Antibody substitutions against an Enterococcus faecalis DUF5067 protein

The target is a DUF5067 domain-containing protein from Enterococcus faecalis, and the binder is an antibody Fv. The site is a patch of loops flanked by helices and strands. Every structure and outcome here is computed; nothing has been measured.

Target sequence: MTVPDGVLKITEFQKGTSFDGKPIFYVLFDLTNNTKEAQDVQMLYSSFVSVSQNTGDTTEDLTYGIVNDSPIKDRIDMLNKKVNPGATVQAAYPYEFADETKPVTFTFRDSMFSMGDPIAVEEITIK

Starting antibody: VH: EVQLVESGGGLVQPGGSLRLSCAASGYNLGDFDIHWVRQAPGKGLEWIGGIDAYYGELIFSPKFKGRFTISADTSKNTAYLQMNSLRAEDTAVYYCARSPIGDLFPYWGQGTLVTVSS VL: DIQMTQSPSSLSASVGDRVTITCRASSSIFDGYLHWYQQKPGKAPKLLIYSAKKVPSGVPSRFSGSRSGTDFTLTISSLQPEDFATYYCQQSLGPTTFGQGTKVEIK

Numbering runs sequentially along each chain, rather than by an antibody scheme. Antibody residues are marked heavy or light, and unmarked residues are the target's.

At the start, heavy CDR-H3 lies against F19 and the loop around I66, while CDR-H2 meets K73 and D74. Light CDR-L1 covers the helix bearing Q42 and M43, and CDR-L2 reaches D20, K22 and E96. Each round modifies the reference, the best design so far, and is compared with it.

The first round, heavy R98->Q/P106->F, ranks lower. Heavy R98 grazes N68 and heavy P106 rests against F19 in the reference, but the variant cannot be placed reliably, so its contacts are unknown. Losing the proline may loosen CDR-H3.

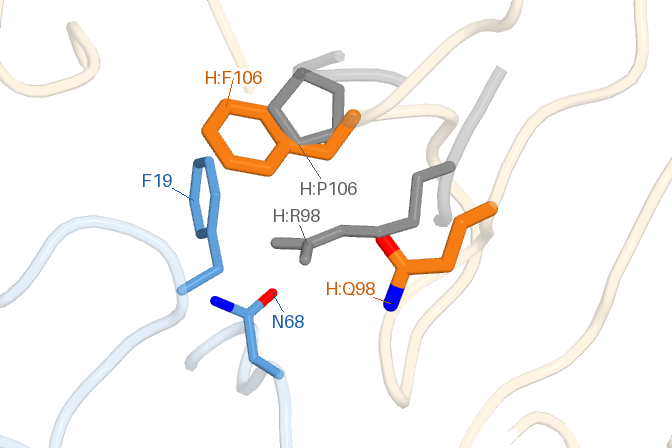
Heavy R98->Q/P106->F near F19 and N68, with old side chains gray, new ones orange and target residues blue. These views use one predicted model apiece and draw its polar contacts as dashes; only those that persist from model to model count as bonds in the text.

Heavy D52->L/I101->L leaves predicted affinity about the same. Heavy L52 gives up the salt bridge to K73, but also removes a negative charge near D77. Heavy L101 keeps the backbone hydrogen bond to V67, touching N68 instead of I76. Heavy Y54 gains contact with D69 as heavy Y55 loses its bond to D74. Gains and losses may cancel, and the reference stays.

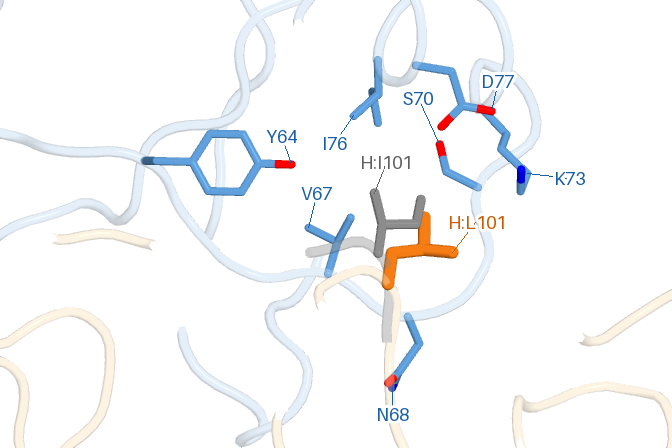
Heavy I101->L among V67, N68, K73 and I76.

With heavy P100->L/I101->N, computed binding goes up. Heavy L100 covers F19 and I66, as the proline does. Where the isoleucine offers nonpolar contact and a backbone bond, heavy N101 hydrogen-bonds to Y64 and the backbone of G65 and V67, while fitting against Y64, I66 and I76. An amide can both donate and accept hydrogen bonds, which plausibly suits this loop, though the substitutions are not tested separately. Heavy R98 also gains a bond to N68, and light Y50 loses one to K22. This becomes the reference.

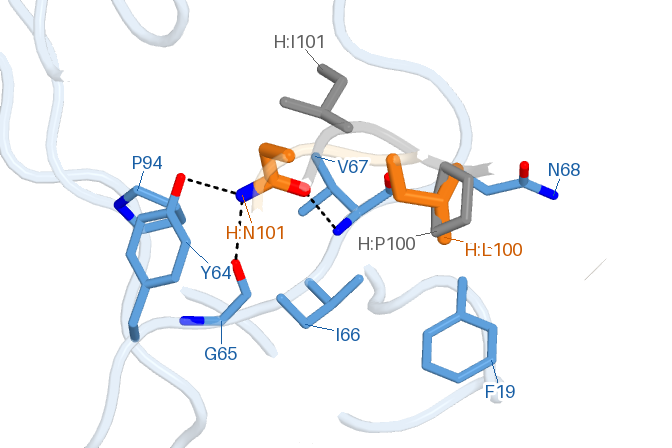
Heavy P100->L/I101->N beside F19 and the Y64 to N68 loop.

Heavy L104->K/light S51->N is predicted to weaken binding sharply. In the reference, heavy L104 sits against I66 and light S51 just brushes it. The variant's placement is uncertain, but a charged lysine is probably a poor partner for that hydrophobic side chain.

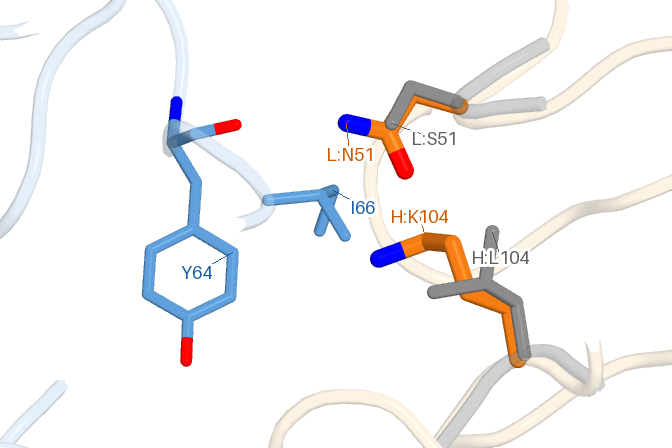
Heavy L104->K/light S51->N near Y64 and I66, with the variant laid onto the reference pose.

Predicted affinity is lower for heavy E57->N/G102->Y. Both original residues make only glancing contact, heavy E57 with K81 and heavy G102 with Y64 and I66. No dependable complex emerges; a tyrosine may be too large for the glycine's space.

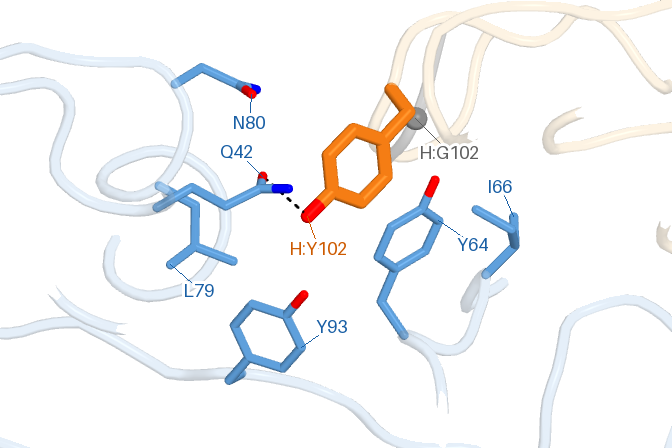
Heavy G102->Y among Q42, Y64, I66 and N80.

Heavy D52->E/G102->N is less likely to bind, by the model. Glutamate keeps the charge that pairs with K73 but lengthens its reach, and asparagine adds polar bulk beside Y64 and I66. With the pose unresolved, either could be responsible.

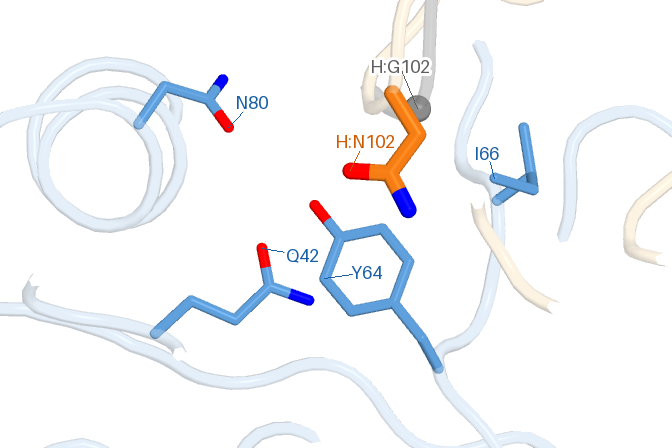
Heavy G102->N near Q42, Y64, I66 and N80.

For heavy L104->H/light Y50->S, computed binding goes down steeply. The reference sets heavy L104 against I66 and the light Y50 ring against both F19 and I66. The new arrangement is uncertain, but a more polar histidine and a small serine would presumably cover this patch poorly.

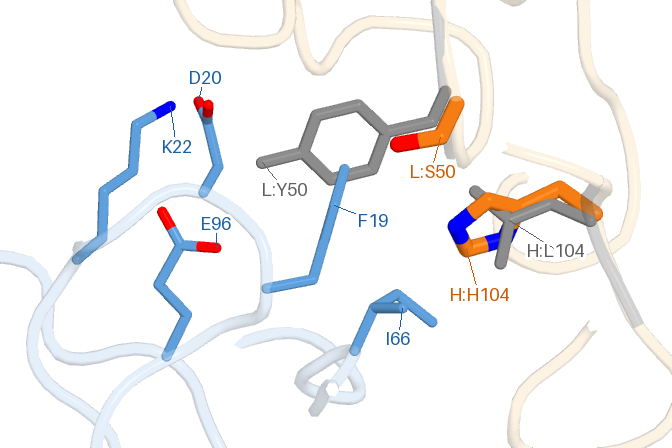
Heavy L104->H/light Y50->S near F19 and I66, with the variant laid onto the reference pose.

Heavy N101->I/light L93->F ranks far lower and yields no trustworthy pose. Isoleucine's side chain cannot make the asparagine's hydrogen bonds to the Y64 to V67 loop, a plausible cost. Light L93 has no consistent contact to lose, although the phenylalanine could cause trouble of its own.

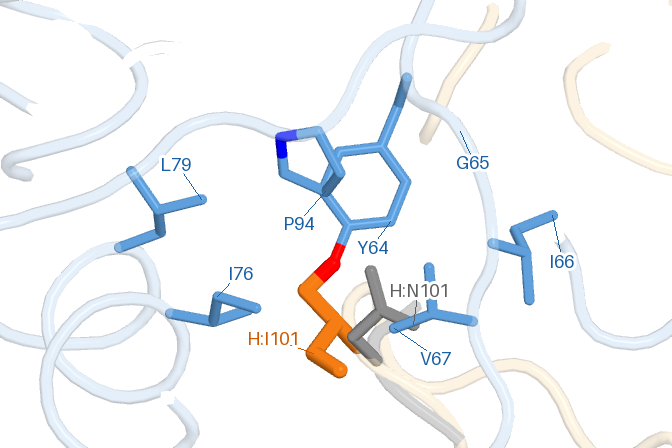
Heavy N101->I beside Y64, G65, I66, V67 and I76.

Heavy R98->A/L100->I gives much lower predicted affinity. Alanine cannot keep the arginine's bond to N68, and isoleucine, branching nearer the backbone, may fit F19 and I66 less well than leucine. The model cannot settle on a complex, so both remain inferences.

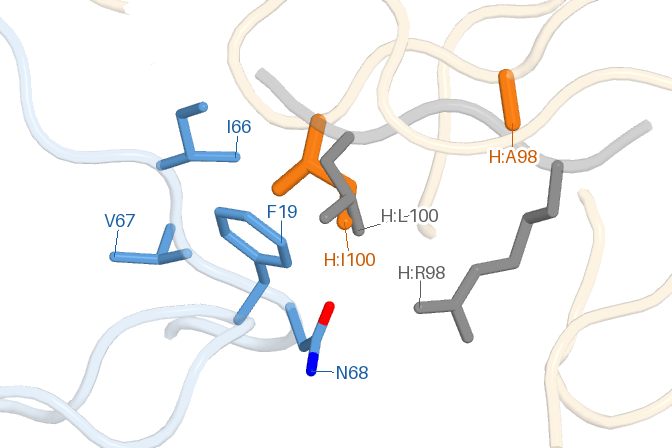
Heavy R98->A/L100->I near F19, I66 and N68.

By the model, heavy L104->F/light Y33->L is far less likely to bind. Light Y33 lies against Q42 and hydrogen-bonds to it, a bond leucine cannot supply. Phenylalanine keeps heavy position 104 hydrophobic but may crowd I66. There is no reliable pose to check this against.

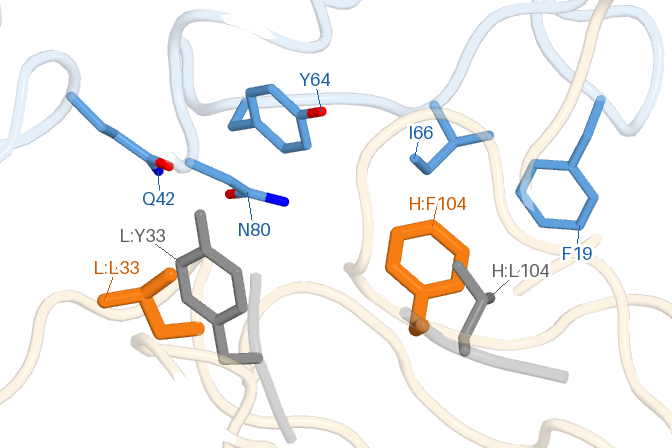
Heavy L104->F/light Y33->L near F19, Q42, Y64 and I66.

Heavy L104->I/light S57->R is predicted to weaken binding. Heavy I104 keeps I66 and adds F19. Light R57 retains the backbone bond to D20 and lies along D20 and G21, but the serine's other bond to D20 gives way to one with that residue's backbone. Light P56 picks up F19, while light Y33 loses its packing against Q42. The contacts do not clearly explain the decline.

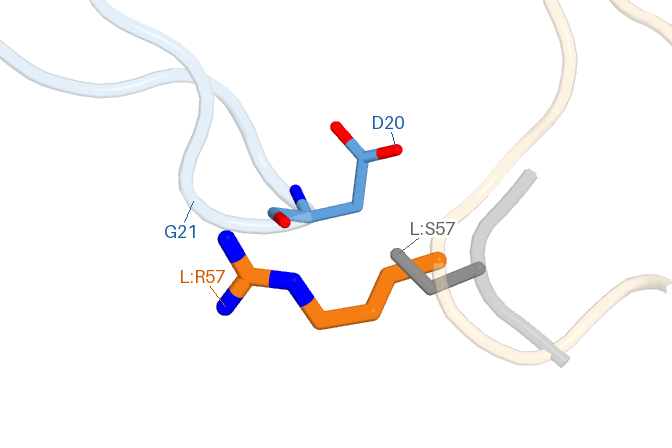
Light S57->R beside D20 and G21.

Computed binding falls a long way with heavy L104->I/light K54->I, and the pose becomes uncertain. Light K54 forms a salt bridge with E96 and a hydrogen bond to T63, neither possible for isoleucine. The previous round shares the heavy substitution and suffers less, suggesting that the lysine matters.

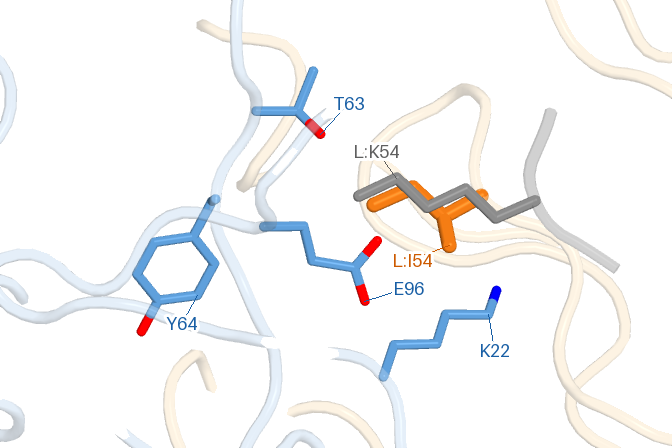
Light K54->I near K22, T63, Y64 and E96.

Heavy G102->A/light L93->Y is predicted to strengthen binding greatly. Heavy A102 turns a glancing approach into real contact with Y64; a methyl group may fit where tyrosine and asparagine seem not to. Light Y93, unlike the leucine, engages the target, hydrogen-bonding to D40 and resting against M43. Heavy Y55 gains packing with D74, heavy L104 with F19 and light Y33 with Y64, though heavy R98 lets go of N68. The credit cannot be divided, and both substitutions enter the reference.

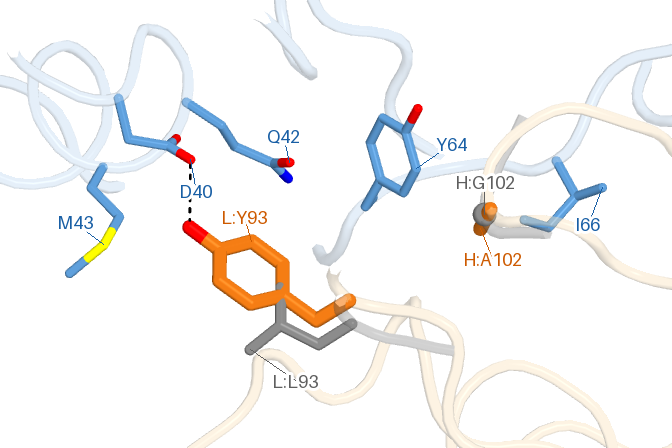
Heavy G102->A/light L93->Y near D40, M43 and Y64.

Light F30->L/Y33->I ranks much lower. Light L30 still meets Q42 and M43 but misses S46. Light I33 only skims Q42, whereas the tyrosine hydrogen-bonds to Q42 and N80 and lies against Q42 and Y64. Light Y93 settles closer to D40, but this seems little compensation for two rings and a hydroxyl.

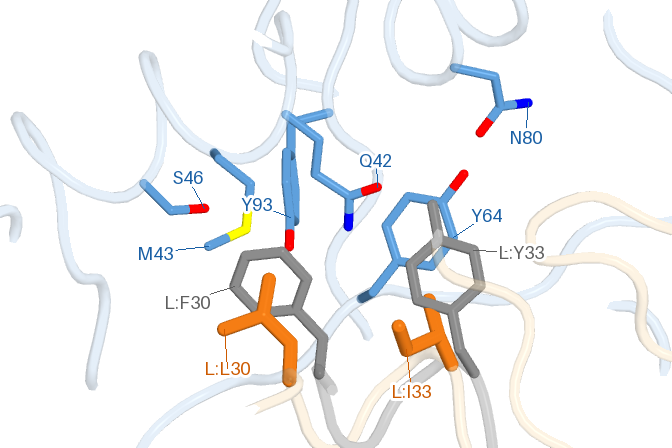
Light F30->L/Y33->I among Q42, M43, S46, Y64 and N80.

Predicted affinity is far lower with heavy N101->F/light F30->V, which the model cannot position with confidence. Phenylalanine lacks the amide that engages the Y64 to V67 loop, and valine is probably too short to span Q42, M43 and S46.

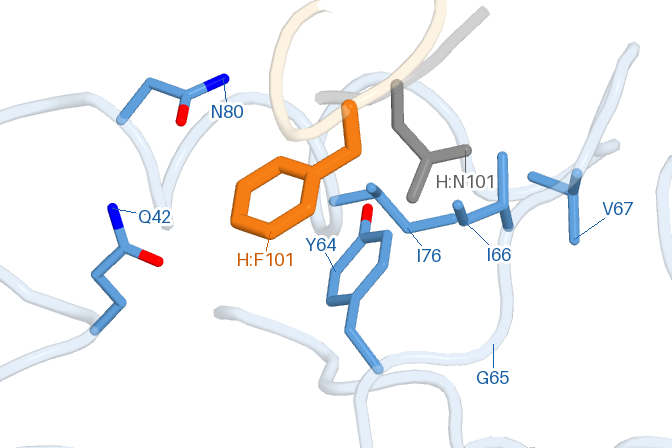
Heavy N101->F beside Y64, G65, I66, V67 and I76.

Heavy Y55->Q/light G32->Y makes little difference to computed binding. Heavy Q55 keeps only a trace of the tyrosine's contact with D74 and no hydrogen bond. Light Y32 leans on Y64, which the glycine hardly reaches, and heavy R98 regains N68. However, heavy A102 loses Y64, and light F30 loses Q42 and S46. The new ring may simply displace its neighbours, and the reference is unchanged.

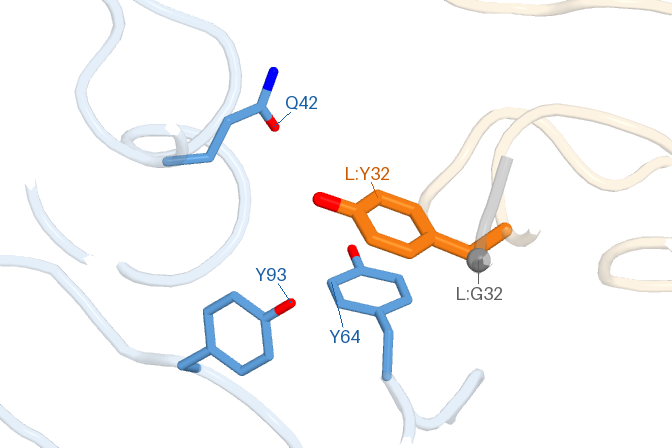
Light G32->Y near Q42 and Y64.

Heavy A53->P/light A52->V ranks higher and is carried forward. Neither position touches the target consistently before or after, and light Y50 loses its bond to E96, so contacts do not explain the gain. An effect on loop shape is possible.

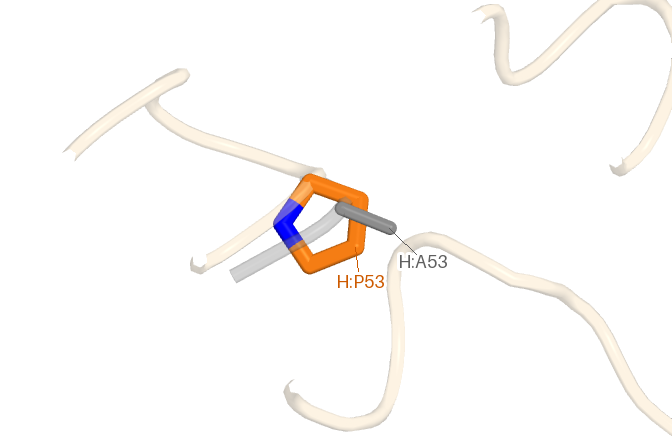
Heavy A53->P, with no target residue close enough to be drawn.

That design is the best overall, carrying heavy A53->P/P100->L/I101->N/G102->A and light A52->V/L93->Y. It ranks far higher than the start, and its interface is confidently modelled.

Final antibody: VH: EVQLVESGGGLVQPGGSLRLSCAASGYNLGDFDIHWVRQAPGKGLEWIGGIDPYYGELIFSPKFKGRFTISADTSKNTAYLQMNSLRAEDTAVYYCARSLNADLFPYWGQGTLVTVSS VL: DIQMTQSPSSLSASVGDRVTITCRASSSIFDGYLHWYQQKPGKAPKLLIYSVKKVPSGVPSRFSGSRSGTDFTLTISSLQPEDFATYYCQQSYGPTTFGQGTKVEIK

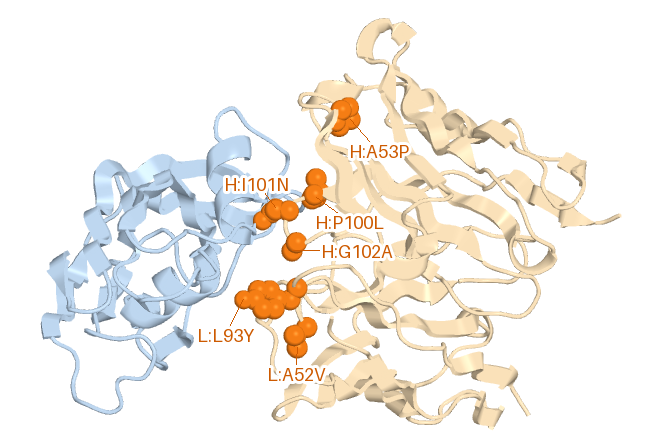
The final complex, target pale blue and antibody pale orange, with side chains that differ from the start as orange spheres.

Since the substitutions come in pairs, preferences at single positions are inferences. The predictions favor hydrophobic cover over F19 and I66 from heavy L100 and L104, with light L47 and Y50 also on F19. They favor an amide at heavy 101 for the Y64 to V67 loop, and a small alanine at heavy 102 against Y64. Around D40, Q42, M43 and N80 they favor aromatics: light F30, and light Y33 and Y93 with their hydrogen-bonding hydroxyls. Light K54 supplies a positive charge for E96, and light S57 a small polar partner for D20. Heavy D33 and D52 pair with K73, and heavy Y55 with D74, although heavy D52 and Y55 each appear replaceable in at least one pairing.

The model's results argue against replacing heavy L104 or R98, putting anything bulkier than alanine at heavy 102, exchanging heavy N101 for a hydrophobe, removing the charge at light 54, or shrinking the light-chain aromatics at the interface.